A phenylalanine set among aliphatic side chains marks this site on the replicative DNA helicase loader DnaB from Bacillales. The binder facing it is an antibody Fv, whose VH and VL chains are each numbered sequentially. All structures and binding effects here are computed predictions, with no experimental measurement behind them.

Target: MLNLLNDPDFMQKCETVSPLDMVKYLTGGNIRGLEKIALGALANRKQLPPNVVNVLIVYFFSTFANKVYDRNDLARLYDYWASNHVYSFGKAQEMTAEDIEKVLAGLK

Starting design: VH: QVQLVQSGAEVKKPGASVKVSCKASGYTFTKYAMNWVRQAPRQGLEWMGMINPKSGDTRYAQKFKDRVTMTRDTSTSTVYMELSSLRSEDTAVYYCARGTTPTGLLYFNYWGQGTLVTVSS VL: DIVMTQTPLSLSVTPGQPASISCRSSESLQLNKFFIPLYWYLHKPGQPPQLLIYLASLLRSGVPDRFSGSGSGTDFTLKISRVEAEDVGVYYCMQSIKEPPTFGGGTKVEIK

A model of the two together, with the target as the first chain:
């Protein structure tokens, strides 16, 4: 499917753009339904830096573009990354090598 | 710093074959699919197919499936596109274009300079 | 195959004036509510095509911010807020929601 994580230009945007602006750019400012609920669950979470959150968002929604996921799965992955001290952009990039579906299965 | 350098222009007769090369540099050759796109005179852009440079696996547009062969040489970071049974309507500029995944098509962020292939009797 | 229709076929623009190019697809390009695989390329005379905008609205690094993209579903627009001489060429939209990826017929932009 879409693998934007292989494009250095896009990854630079993840490093520099706020999560709010990234979501606006990706969705055209029009987000509803399950995606809105999943993103809303992150609103009160402050542990991860914005550039890490951007990688998390793109990684998650690229994986589940055509797959079923639970409304809480994005927040579960956020908390998992926080518990693994994913506080830098470089570490976030390393985390994208994991099988996100296996990780989430182990967290439920 | 990504560069895609293609072989030079060719003149061919109907029924012949042409093989165009595309040498990649400035990135890890096997991380990104290589695509071929052509533009005939007064026509738009037309995707011909792609190759996964790591595995060598290919996907071809249905229009070209019986006449096109794409190959690569990982030791020289070079992709080849061969089009057989040439017709006058195959006269076009042929571009290699780097995709964003090794197996899929997303968008073309780097293009070669183009290779003019002229088919005339 | 998904047909991409661009309007107008050509534009003749006074330098410094805005330009707007429309692209319509025969099917929705809304992959999900998060990603829209619609792209804009500029093909300048004597050069290969270059990517300007990806995912309908994301401006590629190095592309001037006078360029913008918008749209969803089947209707998309490229805008140039102030056309400059270096913007001359043929603009193409492209979809990649389905194989084969297909391009619009192009919009030629000229300076008058």

That phenylalanine, target Phe61, joins Leu26 in meeting VL Phe34 and Phe35 of CDR-L1. CDR-L2 lies along target Asp9, Phe10, Lys13 and Tyr25, while VH covers the stretch from Leu2 to Asp7. Each variant is compared with the running best, initially the starting design.

## VH p.Thr100Val

Following VH p.Thr100Val in CDR-H3, the complex is predicted to be far more stable. The threonine's backbone hydrogen bond to target Asn6 gives way to valine packing against Asp7. Elsewhere, VL Tyr54 gains a hydrogen bond to the backbone of target Phe10 and loses contact with Lys13.

Valine keeps threonine's branched shape but has a methyl in place of the hydroxyl, so the gain may come from no longer having to shield a polar group from water. The replacement is carried forward.

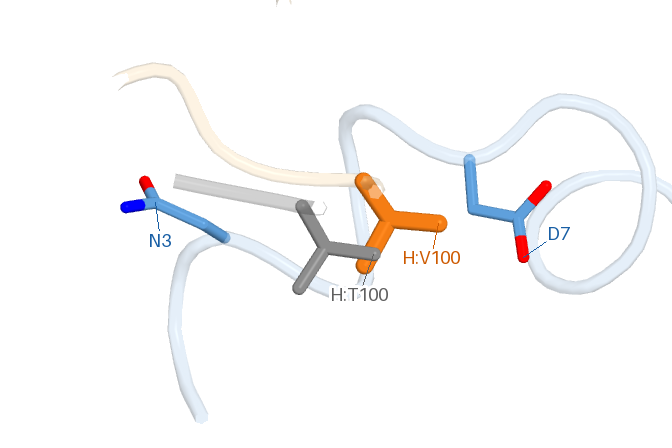
VH p.Thr100Val beside target Asn3 and Asp7, with the old side chain gray, the new one orange and target residues blue. In every panel, a dashed line is a polar contact in that particular model; the discussion ignores those that don't recur across predictions.

## VH p.Leu105Pro

With VH p.Leu105Pro, the binder is expected to hold the target about as well as the running best does. Neither residue makes a lasting target contact at this CDR-H3 position, and the loop seems to accept proline's restricted backbone without profiting from it. Leucine stays.

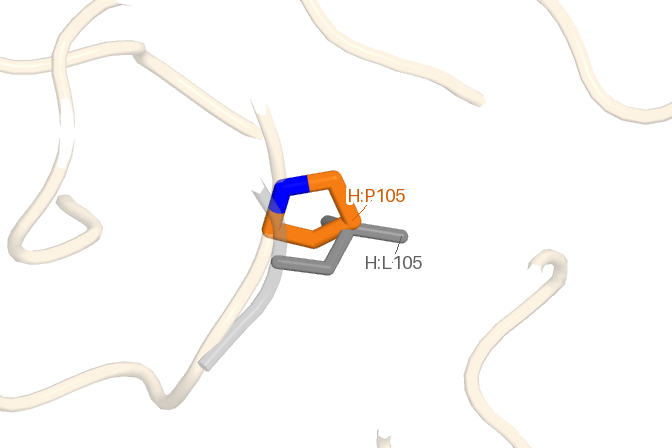
VH p.Leu105Pro, with no target residue near enough to be drawn.

## VL p.Lys33Gly

The computed binding outlook for VL p.Lys33Gly in CDR-L1 is positive. In the running best, the lysine only grazes target Thr27, Arg32 and Glu35, and glycine keeps just the brush with Thr27. Meanwhile VL Gln30 gains a hydrogen bond to the backbone of target Thr27, and VL Tyr54 and Leu58 settle against target Lys13.

Removing a positive charge near target Arg32 may relieve repulsion, or glycine's flexibility may let the loop sit better. This variant cannot separate the two effects. It becomes the running best.

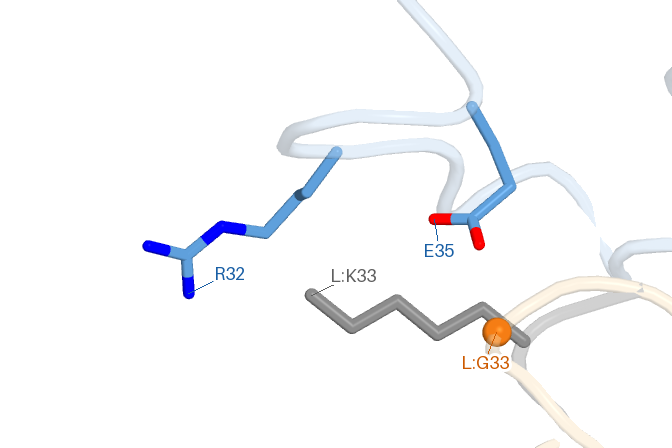
VL p.Lys33Gly with target Arg32 and Glu35.

## VH p.Thr101Ser

Should the binder carry VH p.Thr101Ser, its predicted affinity holds roughly steady. This CDR-H3 threonine rests against target Asn3, which serine, lacking the methyl, scarcely reaches. That packing appears to be worth little, and threonine is retained.

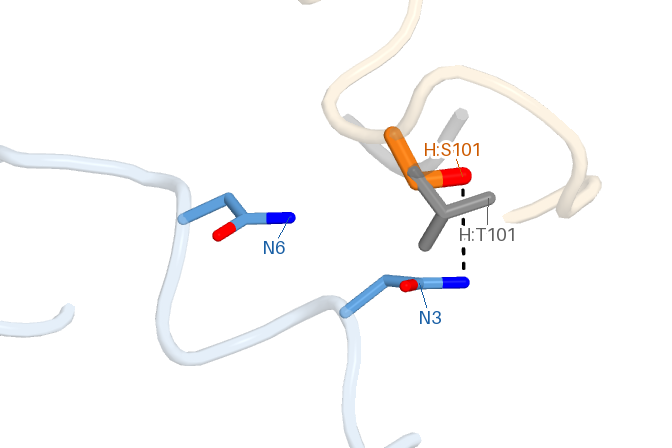
VH p.Thr101Ser with target Asn3 and Asn6.

## VL p.Ser57Lys

What VL p.Ser57Lys produces is weaker predicted binding. The CDR-L2 serine forms a hydrogen bond to the backbone of target Tyr25. Lysine loses it and instead lies against Tyr25 and Gly28. A short hydroxyl side chain probably suits this close approach to the main chain, and contact from a long, flexible, charged one seems not to repay the lost bond. Serine stays.

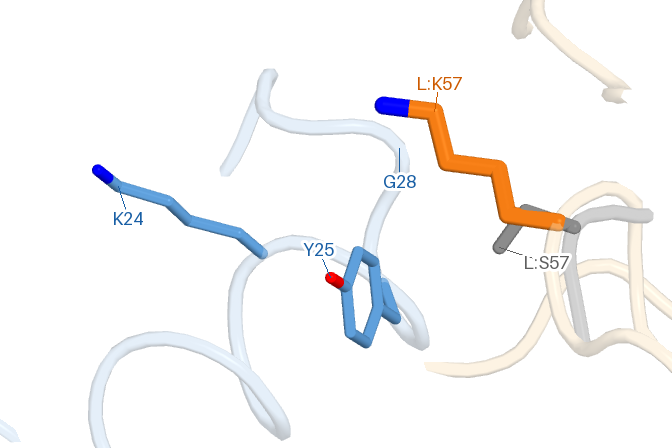
VL p.Ser57Lys with target Lys24, Tyr25 and Gly28.

## VL p.Leu58Phe

Grafting VL p.Leu58Phe onto the running best leaves its modelled grip essentially unchanged. The CDR-L2 leucine touches target Phe10, Lys13 and Tyr25, and the larger ring extends this to Met22 and Leu26. VL Phe34 also trades target Val23 for Glu35, while VL Tyr54 parts from target Lys13. Leucine may already supply most of the useful hydrophobic burial, and it is kept.

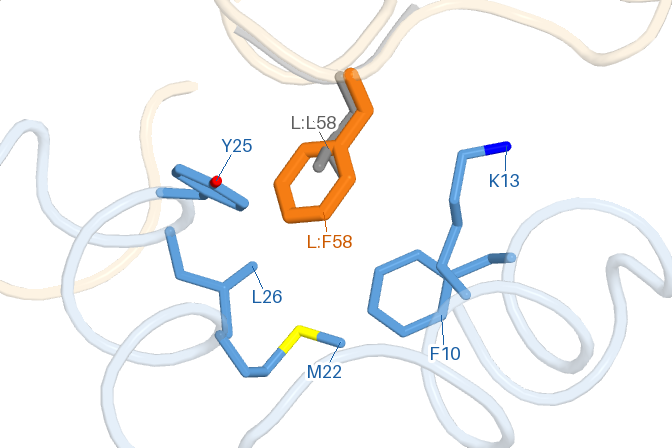
VL p.Leu58Phe among target Phe10, Lys13, Met22, Tyr25 and Leu26.

## VL p.Pro37Leu

Following VL p.Pro37Leu in CDR-L1, the modelled complex is more stable. Neither proline nor leucine has a persistent contact with the target. The differences lie elsewhere: VL Leu55 gains packing against target Phe10, VL Phe34 loses target Val23 and Ile57, and VL Tyr54 loses target Lys13.

These shifts do not explain the improvement. An indirect effect on loop shape is plausible, since replacing proline frees the backbone and restores its amide hydrogen. Leu37 joins VL Gly33 and VH Val100 in the running best.

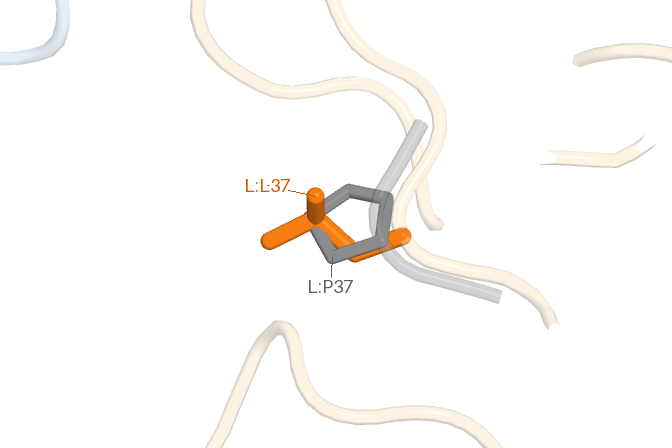
VL p.Pro37Leu, with no target residue close enough to appear.

## VL p.Leu59Arg

As for VL p.Leu59Arg, this variant is predicted to bind much like the running best. Both residues form a hydrogen bond from their CDR-L2 backbone to target Lys13. Because the main chain makes that contact, even exchanging a hydrophobic side chain for a charged one may matter little. VL Phe34 loses touch with target Ile31 at no evident net cost. Leucine remains.

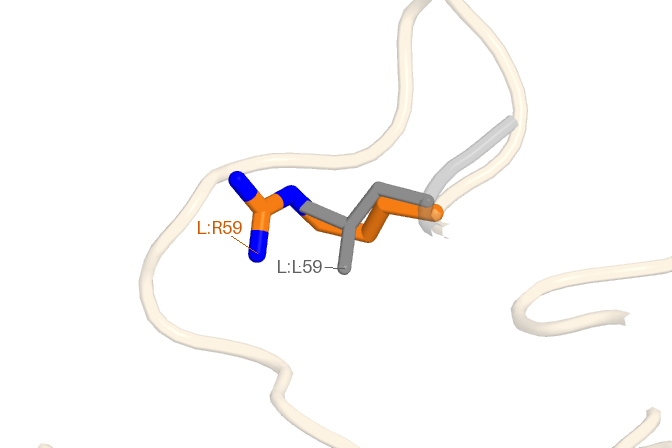
VL p.Leu59Arg, with no target residue within drawing range.

## VL p.Phe35Tyr

Should CDR-L1 carry VL p.Phe35Tyr, affinity is expected to stay about level. Phenylalanine nestles among target Leu2, Leu4, Leu26, Phe61 and Ser62. Tyrosine keeps the hydrophobic partners and adds hydrogen bonds to Ser62 and the backbone of Val58. A hydroxyl must give up bonds to water on entering an interface, so the new ones may merely cover that cost. Phenylalanine is retained.

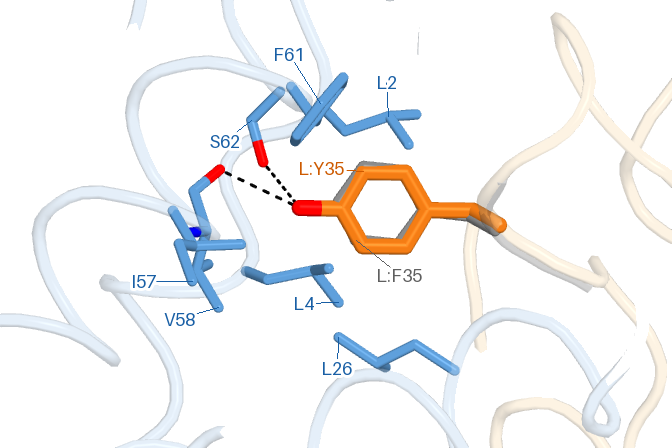
VL p.Phe35Tyr among target Leu2, Leu4, Leu26, Val58, Phe61 and Ser62.

## VL p.Asn32Arg

If the binder takes VL p.Asn32Arg, its computed affinity hardly moves. This CDR-L1 asparagine hydrogen-bonds to the backbone of target Phe64 and Ala65 and leans on Ala65. Arginine bonds to the backbone of Phe64 and Lys67, contacts Ala65 and Tyr69, and forms a salt bridge with Glu35. Desolvating the charges and ordering a long side chain may offset what these interactions offer. Asparagine stays.

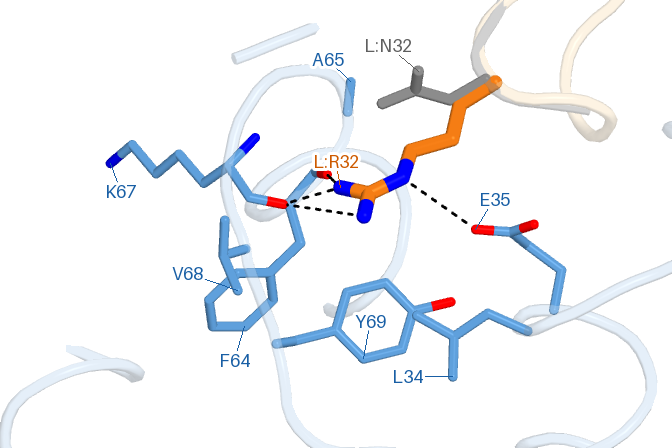
VL p.Asn32Arg with target Glu35, Phe64, Ala65, Lys67 and Tyr69.

## VL p.Phe34Tyr

What VL p.Phe34Tyr yields is essentially unaltered predicted binding. Either ring at this CDR-L1 position lies against target Leu26, Thr27 and Phe61. Tyrosine gives up the contacts with Ile31 and Glu35, while VL Leu55 picks up target Leu26. The shared aromatic packing is probably what counts, and the hydroxyl finds no steady hydrogen bond to the target. Phenylalanine is kept.

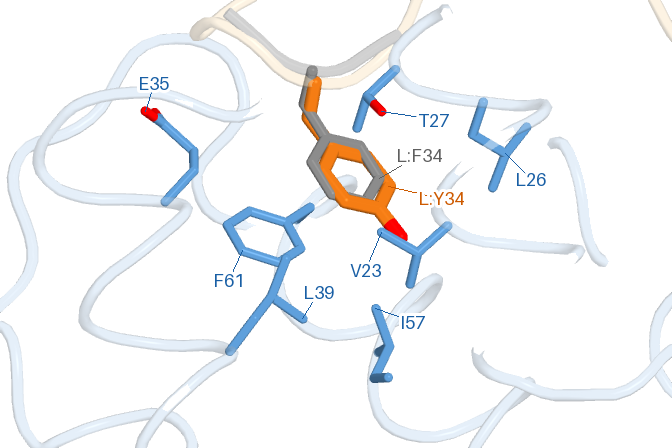
VL p.Phe34Tyr with target residues including Leu26, Thr27, Glu35 and Phe61.

## VL p.Leu58Phe alongside Leu37

Grafting VL p.Leu58Phe onto the running best, which now contains VL Leu37, leaves its predicted grip about the same. Here Leu58 touches target Phe10 and Tyr25, and phenylalanine adds Lys13, Met22 and Leu26. The wider footprint brings no clear benefit in either background, which suggests that leucine is large enough. It stays in place.

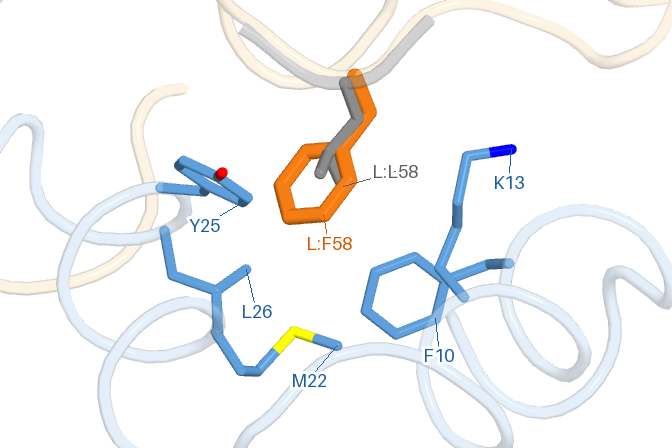
VL p.Leu58Phe with target Phe10, Lys13, Met22, Tyr25 and Leu26.

## VH p.Thr101Gln

Following VH p.Thr101Gln, the complex is computed to be about equally stable. Glutamine preserves threonine's packing against target Asn3 and adds a hydrogen bond to that residue's backbone, while VH Leu106 gains contact with target Leu2. Fixing a flexible side chain may cost what the bond returns. With serine also neutral, this position seems tolerant of uncharged polar residues. Threonine remains.

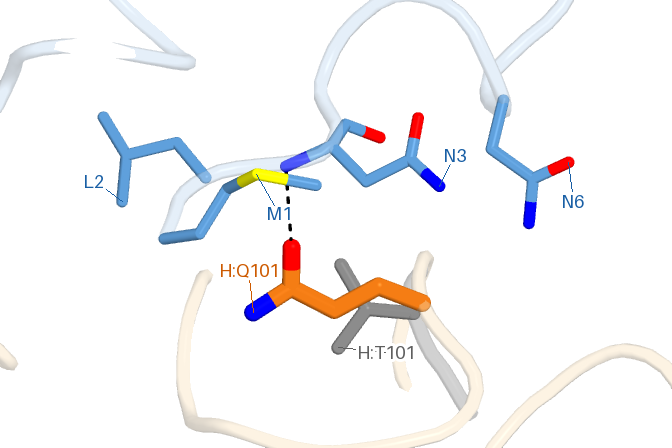
VH p.Thr101Gln with target Met1, Leu2, Asn3 and Asn6.

## VH p.Val100Ile

With VH p.Val100Ile, the binder is predicted to hold the target much as the running best does. Isoleucine keeps valine's contact with target Asp7 and reaches Leu4, and VL Leu58 regains target Lys13. A nonpolar, beta-branched side chain appears to be what helps at this position, with little reward for extra length. Valine is kept.

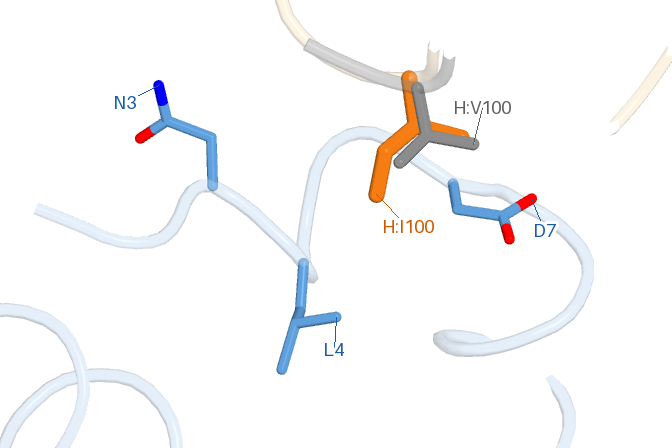
VH p.Val100Ile with target Asn3, Leu4 and Asp7.

## What the target asks of a binder

The best design overall carries VH p.Thr100Val and VL p.Lys33Gly/p.Pro37Leu. It is predicted to bind far better than the starting design, and its interface is modelled with confidence.

Final design: VH: QVQLVQSGAEVKKPGASVKVSCKASGYTFTKYAMNWVRQAPRQGLEWMGMINPKSGDTRYAQKFKDRVTMTRDTSTSTVYMELSSLRSEDTAVYYCARGVTPTGLLYFNYWGQGTLVTVSS VL: DIVMTQTPLSLSVTPGQPASISCRSSESLQLNGFFILLYWYLHKPGQPPQLLIYLASLLRSGVPDRFSGSGSGTDFTLKISRVEAEDVGVYYCMQSIKEPPTFGGGTKVEIK

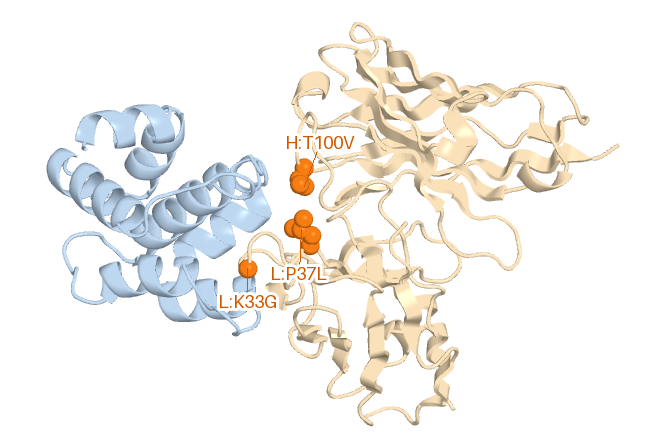
The whole final complex, with the target pale blue, the binder pale orange and the side chains that differ from the start as orange spheres.

The predictions favor a hydrophobic core edged with hydrogen bonds to the target's backbone. Aromatic rings at VL 34 and 35 cover target Leu26 and Phe61, with tyrosine tolerated at either position when tried singly. VL Tyr54, Leu55 and Leu58 gather around target Phe10, and VH Tyr32 and Tyr107 engage target Asn6 and Asp7, although of these only Leu58 is varied.

The clearest preferences are for valine or isoleucine over threonine at VH 100, glycine over lysine at VL 33, and leucine over proline at VL 37, away from direct contact. At VL 57 the predictions favor a small serine bonded to the backbone of target Tyr25, and argue against lysine. They also caution against adding bulk or polar groups simply to make more contacts: at VL 32, 35 and 58 and at VH 101, doing so leaves expected affinity about where it stands.